The target is the C2 domain of rat Copine-1: MAHCVTLVQLSVSCDHLIDKDIGSKSDPLCVLLQDVGGAWAELCRTERVRNCSSPAFSKTLQIEYYFETVQKLRFGIYDIDNKTPELGDDDFLGGAECSLGQIVSSQTLTLPL

The starting nanobody, numbered sequentially along its chain, is: EVQLVESGGGVVQPGGSLRLSCAASGFTFNNYTMYWYRQAAGIERELIASITNTGSITYVDSVKGRFTISRDNSENTMYLQMNSLRAEDTGLYYCTASRNVRLGPNIRLKVFYWGQGTLVTVSS

Structure prediction before any mutation:
């Protein structure tokens, strides 16, 4: 029998990201990764929001939820100043790791970074 | 298991009425904002109505005065009463539920769950 699959859509926003330099403000985007066999694989990313320390991303992230599976996720916020899609550690502004089950089922959830 | 099950769709003549239901399970219904979306052929899904857990309601302009959203927290069910239906209301109607999650001090998520949809056809 096929199990019911819940499509989970995530809208991401950030508060008070650290600006790196005066005159070169952050252009953040959010990348969602999943742990696949011990390696982090990018599932999707938001658009870049230019010159903003408290972005509210308009592009949503989507993932299918399988309640019997541990789906380990990483959210990474990066400051993207160029045209290349590739991410450097130097561009990292912050992030969090959690399971999709925590996102879906936790009644109250505040995860430390 | 999270489930959202829409029902009440069907075929109706212009000017007619339908009442949609969304039965929810697998989460604490009382803590969620509930939404109706619709999708016509060739168009992206459109939010048409919402109702918060405290009862605050919002409609898109095209349905104001014709559609009424409501919820019954004791039955874990949301409703959409659709009156004065028009051909442009034809589409697949989806129920969604959302809650907010904080990932540390700087990152917030709004989480959405989607139903499978119920088809409404307004024949002209």

All structures and binding outcomes here come from computation, not measurement.

## Variant 1

What happens when binder arginine 99 and valine 111 both change to alanine, and phenylalanine 112 to tyrosine? Arg99 hydrogen-bonds to the target backbone at Ile103 and Ser106, Val111 touches target Leu10 and Ile103, and Phe112 pairs backbones with target Gln9.

The predicted loss is large. No reliable pose emerges, and this variant cannot separate the three effects.

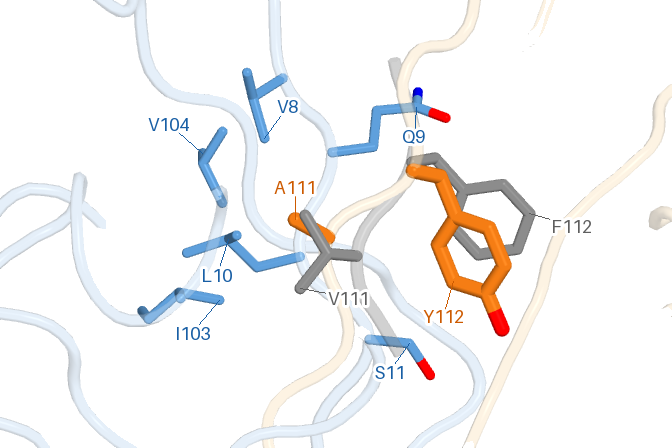
Valine 111 to alanine and phenylalanine 112 to tyrosine, old side chains gray and new orange, with target Gln9, Leu10 and Ile103 in blue. Throughout, dashed lines are the polar contacts of just the one model drawn; the description keeps to bonds found in a majority of the models.

## Variant 2

How does valine 111 to alanine fare alone, beside target Leu10 and Ile103?

It scores far below the start, with no dependable pose. Valine's two extra methyl groups probably supply hydrophobic packing that alanine cannot.

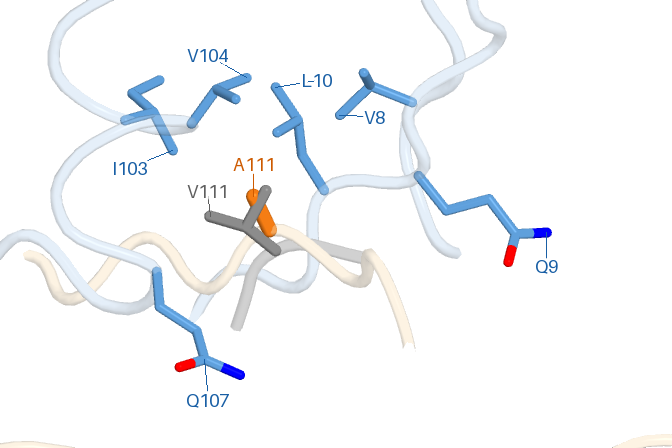
Valine 111 to alanine near target Leu10 and Ile103.

## Variant 3

What about arginine 99 to leucine, valine 101 to methionine and glycine 104 to isoleucine? Arg99 bonds to the target backbone, Val101 touches target Leu109, and Gly104 pairs backbones with target Leu111.

The calculation strongly disfavors the set and leaves its placement uncertain. Leucine's side chain cannot hydrogen-bond, and isoleucine may strain the loop.

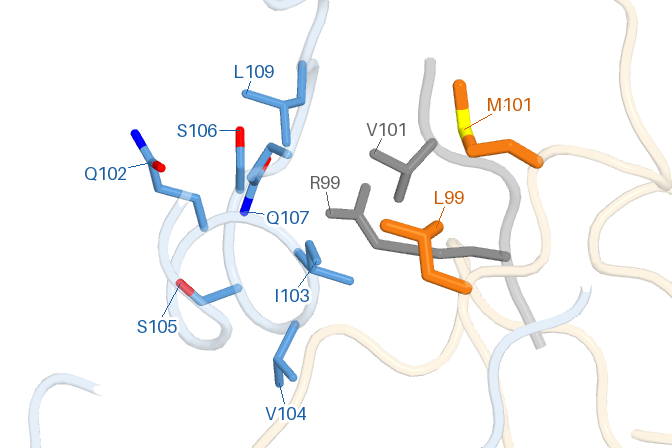
Arginine 99 to leucine and valine 101 to methionine, overlaid on the earlier pose near target Ile103, Ser106 and Leu109.

## Variant 4

What does threonine 28 to proline do? This CDR1 threonine only grazes target Gln107.

It brings a large predicted gain and is carried forward. Pro28 rests against target Ser105, and binder Leu103 and Phe112 reach target Cys98 and Thr60 respectively, although binder Tyr113 and Trp114 lose hydrogen bonds. Proline's rigid ring may steady CDR1 against the target's short helix.

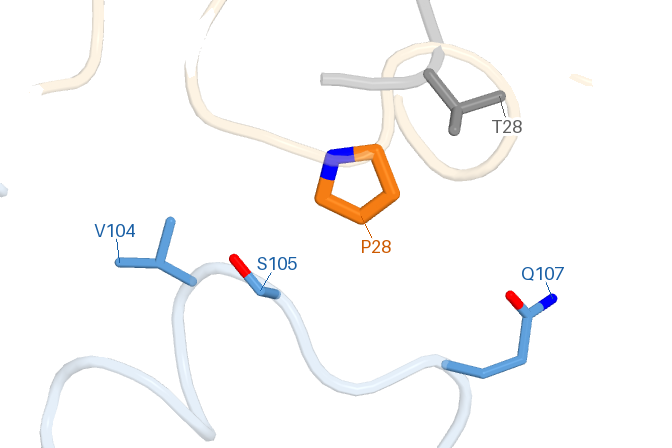
Threonine 28 to proline near target Ser105 and Gln107.

## Variant 5

How do proline 28 to methionine, isoleucine 107 to threonine and tyrosine 113 to glutamine compare? Pro28 touches target Ser105, Ile107 target Ile77 and Gly95, and Tyr113 target Val8 and Val104.

They score far below the best design so far, without a trustworthy pose. Smaller polar side chains at 107 and 113 plausibly cover these nonpolar surfaces poorly.

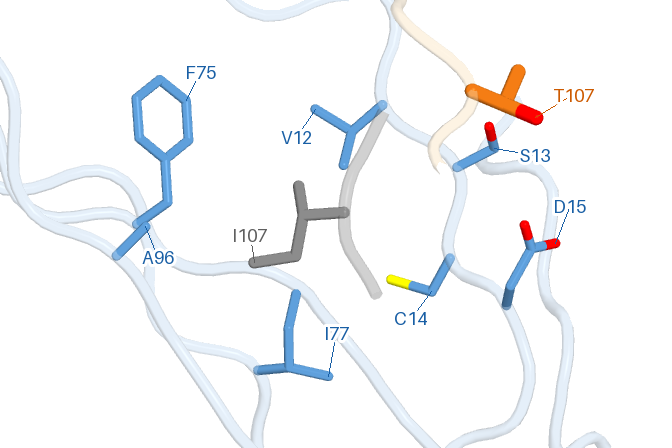
Isoleucine 107 to threonine, overlaid on the earlier pose near target Phe75 and Ile77.

## Variant 6

What follows from arginine 99 to asparagine, proline 105 to phenylalanine and leucine 109 to phenylalanine? Arg99 bonds around the target helix, Pro105 touches target Leu113, and binder Leu109 sits among target Val12, Phe75 and Ile103.

Binding is predicted to diminish sharply, and the new contacts are unresolved. Asparagine may be too short, and phenylalanine too bulky at 109.

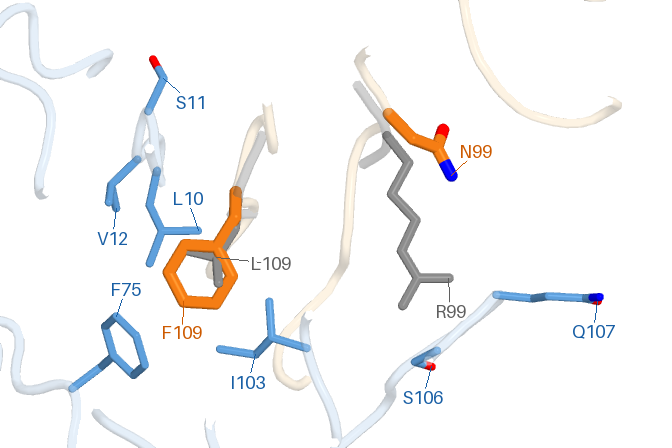
Leucine 109 to phenylalanine and arginine 99 to asparagine near target Val12, Phe75 and Ile103.

## Variant 7

What is the effect of arginine 99 to glutamine? Arg99 hydrogen-bonds to the backbone of target Gln102, Ile103, Val104 and Ser106.

The result is a predicted loss. Gln99 lies against target Gln107 without those bonds, and binder Gly104 switches backbone partner from target Leu111 to Leu109. Arginine's reach and multiple hydrogen-bond donors probably suit the carbonyls at the helix end.

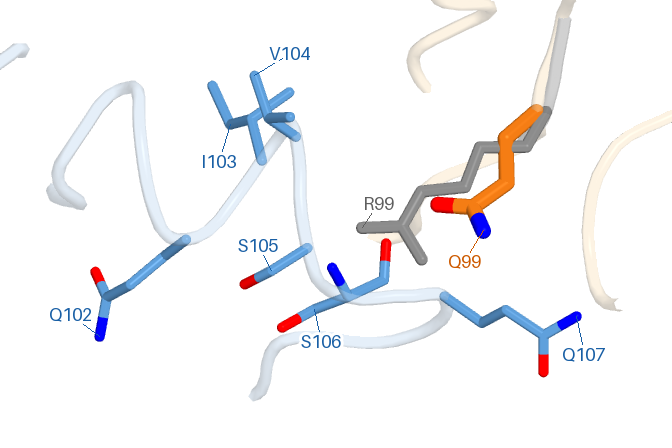
Arginine 99 to glutamine near target Gln102 through Gln107.

## Variant 8

Where do proline 28 to threonine, arginine 108 to histidine and phenylalanine 112 to glutamine lead? Pro28 touches target Ser105, Arg108 forms a salt bridge with target Asp15, and Phe112 contacts target Gln9, Leu10 and Thr60.

The variant is heavily disfavored by the calculation and cannot be placed reliably. It undoes the favorable proline, and mostly neutral histidine probably weakens the salt bridge.

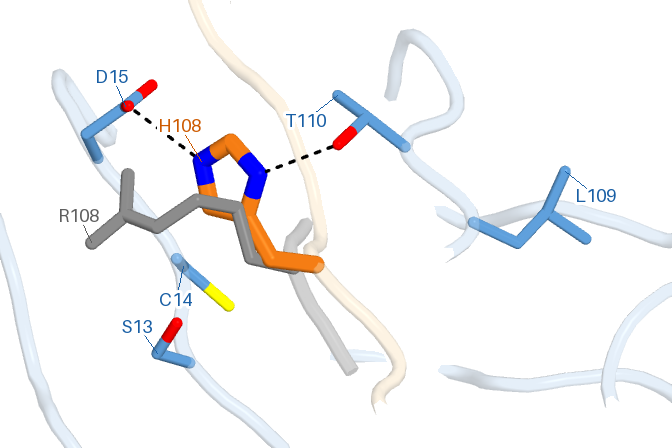
Arginine 108 to histidine near target Ser13 and Asp15.

## Variant 9

How does proline 28 to glutamate score, at the contact with target Ser105?

It falls below the best design so far. Glu28 finds no lasting partner, and binder Leu103 leaves target Cys98, though binder Trp114 regains its bond to target Gln9. This again suggests that proline's compact ring matters.

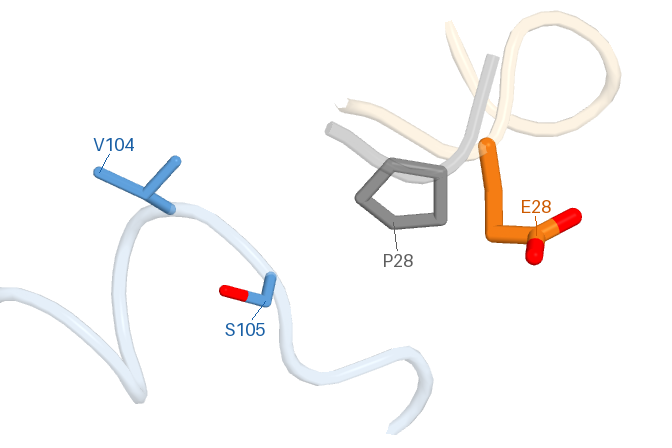
Proline 28 to glutamate near target Val104 and Ser105.

## Variant 10

What comes of phenylalanine 29 to aspartate, glycine 104 to asparagine and phenylalanine 112 to methionine? Phe29 has no stable target contact, Gly104 pairs backbones with target Leu111, and Phe112 touches target Gln9, Leu10 and Thr60.

Together they are predicted to boost binding, and all are carried forward. Asp29 hydrogen-bonds to target Gln107, and Pro28 extends onto target Ser106 and Gln107. Asn104 bonds to the backbone of target Gly95 and touches target Leu113, while binder Leu103 takes over pairing with target Leu111. Met112 keeps only the backbone bond to target Gln9. The new polar contacts may outweigh bonds lost elsewhere, but no single mutation can be credited.

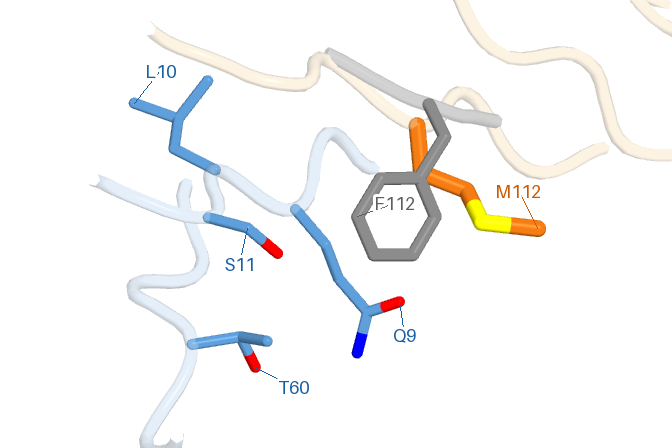
Phenylalanine 112 to methionine near target Gln9, Leu10 and Thr60.

## Variant 11

What if glycine 26 changes to serine, asparagine 106 to leucine and valine 111 to histidine? Gly26 brushes target Ser105, Asn106 bonds to the backbone of target Asp15, and Val111 touches target Leu10.

A large predicted loss follows, with no convincing pose. Histidine may fit valine's nonpolar site badly, and leucine lacks asparagine's hydrogen-bonding amide.

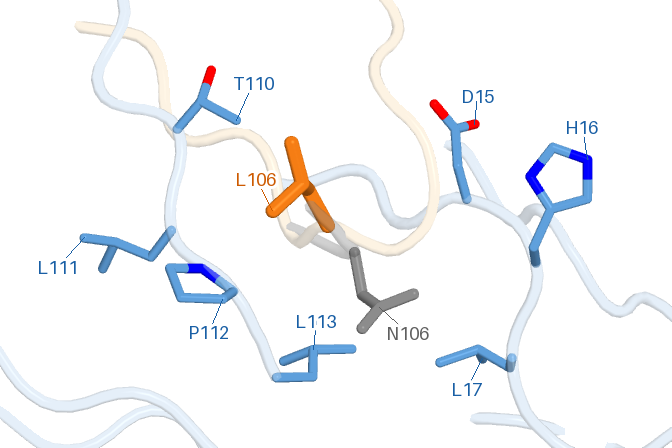
Asparagine 106 to leucine near target Asp15 and Leu17.

## Variant 12

How does the calculation treat arginine 99 to asparagine, asparagine 106 to histidine and leucine 109 to serine? Arg99 and Asn106 bond to the target backbone, while binder Leu109 contacts target Val12, Phe75 and Ile103.

It strongly disfavors them and settles on no clear arrangement. Serine probably underfills that hydrophobic site, compounding the removal of arginine.

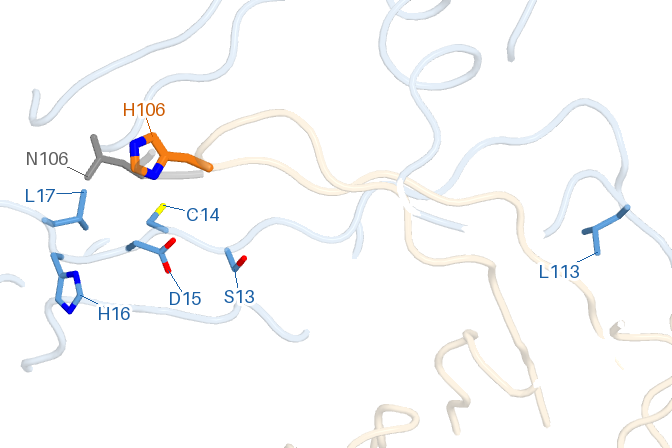
Asparagine 106 to histidine near target Asp15 and His16.

## Variant 13

What does valine 111 to alanine do in the best design so far, where valine touches only target Leu10?

The predicted loss is again large, and the pose uncertain. This side chain's bulk seems necessary in both backgrounds.

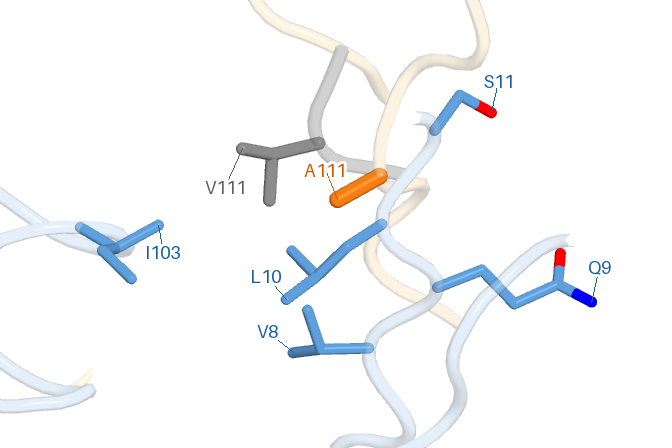
Valine 111 to alanine, overlaid on the earlier pose near target Leu10 and Ile103.

## Variant 14

What about asparagine 104 to isoleucine, isoleucine 107 to phenylalanine and leucine 109 to glutamate? Asn104 bonds to target Gly95, Ile107 touches target Ile77 and Gly95, and binder Leu109 lies against target Phe75 and its neighbors.

This scores far below the best design so far, with contacts undetermined. Burying glutamate's charge is one likely cost.

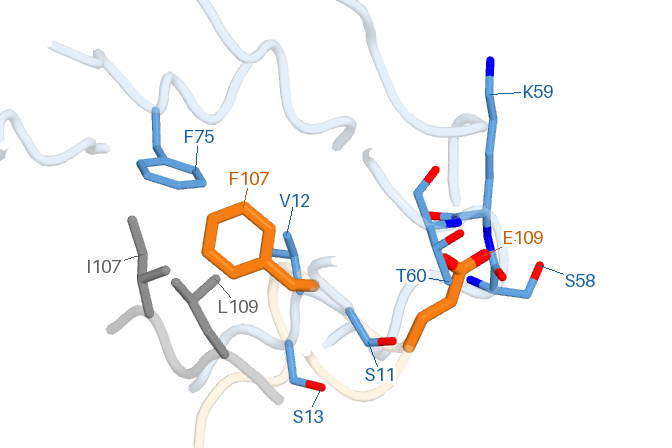
Isoleucine 107 to phenylalanine and leucine 109 to glutamate, overlaid on the earlier pose near target Val12 and Phe75.

## Variant 15

How do arginine 99 to glycine, asparagine 106 to glutamine and methionine 112 to tyrosine fare? The old residues bond to the target backbone around the helix, at Asp15 and at Gln9, respectively.

They are predicted to diminish binding. Gln106 and Tyr112 keep their backbone pairing and touch target Leu17 and Gln9, but Gly99 has no steady contact, and binder Pro28 and Asp29 lose target Gln107. A looser hold near the helix may be responsible.

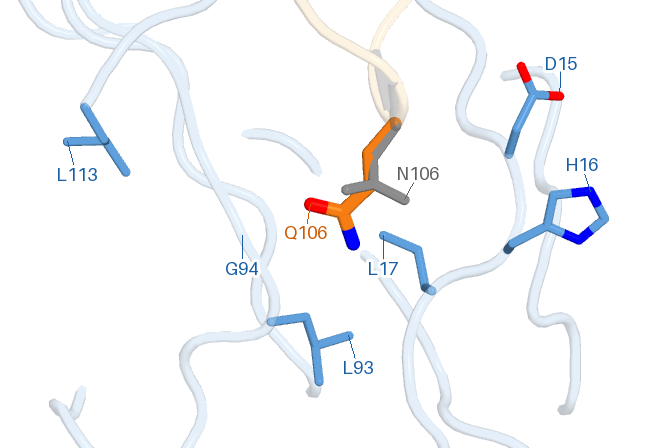
Asparagine 106 to glutamine near target Asp15 and Leu17.

## Variant 16

What results from aspartate 29 to serine, asparagine 104 to histidine and tyrosine 113 to glutamate? Asp29 bonds to target Gln107, Asn104 to target Gly95, and Tyr113 covers target Thr6 and Val104.

The calculation heavily disfavors the combination and offers no firm pose. Exchanging tyrosine's ring for a charge may cost packing, while the other mutations may disrupt hydrogen bonds.

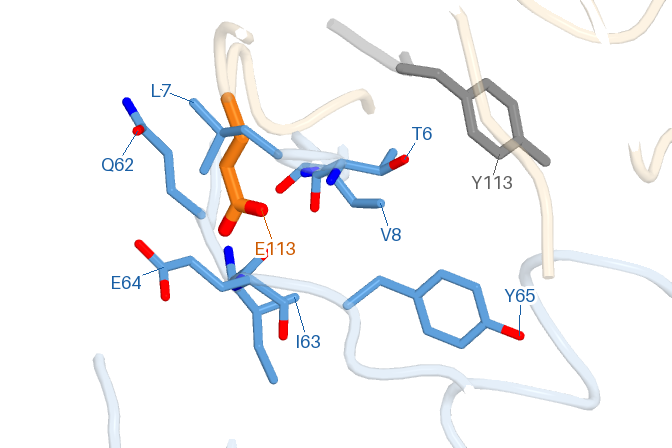
Tyrosine 113 to glutamate, overlaid on the earlier pose near target Thr6 and Val8.

## Variant 17

What happens with asparagine 104 to tryptophan, leucine 109 to methionine and methionine 112 to tryptophan? Asn104 bonds to target Gly95, binder Leu109 touches target Val12, Phe75 and Ile103, and Met112 pairs with target Gln9.

The outcome is a large predicted loss. Trp104 touches target Leu111 and Leu113, Met109 adds target Leu10, and Trp112 leans on target Gln9. However, binder positions 104 and 107 lose target Gly95, and binder Arg102 loses its salt bridge to target Asp15. Extra bulk may displace the loop, though the contacts hardly explain so large a drop.

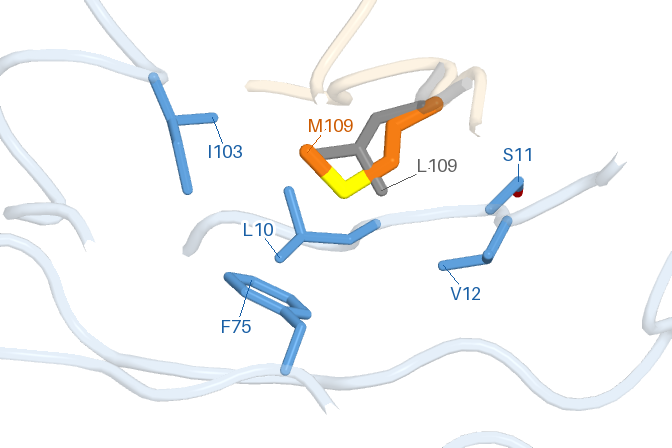
Leucine 109 to methionine near target Leu10, Val12 and Phe75.

## The overall best design

Variant 10 ranks highest and scores far above the start. It carries threonine 28 to proline, phenylalanine 29 to aspartate, glycine 104 to asparagine and phenylalanine 112 to methionine.

Its sequence is: EVQLVESGGGVVQPGGSLRLSCAASGFPDNNYTMYWYRQAAGIERELIASITNTGSITYVDSVKGRFTISRDNSENTMYLQMNSLRAEDTGLYYCTASRNVRLNPNIRLKVMYWGQGTLVTVSS

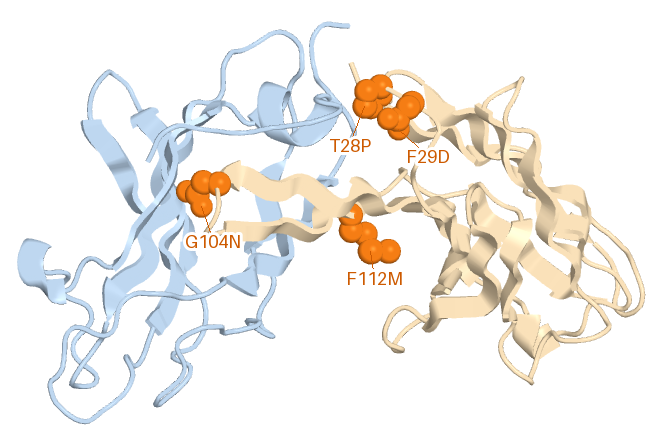
The final complex, target pale blue and binder pale orange, with mutated side chains as orange spheres.

## What does this target want from a binder?

The predictions favor a CDR3 that pairs its backbone with target Gln9, Ser11, Ser13 and Asp15 while presenting medium-sized hydrophobic side chains: binder Ile107 to target Ile77, binder Leu109 to target Val12, Phe75 and Ile103, and binder Val111 to target Leu10. Around the target helix, they favor rigid Pro28 and the long hydrogen-bond donor Arg99.

Single mutations support binder Pro28, Arg99 and Val111. The case for binder Ile107 and Leu109, polar Asp29, Asn104 and Asn106, positive Arg108 and aromatic Tyr113 rests on combined mutations and modelled contacts.

The calculation disfavors shrinking Val111 or replacing Pro28 or Arg99. Less certainly, it argues against polar, charged or bulky aromatic replacements at binder positions 107, 109 and 111.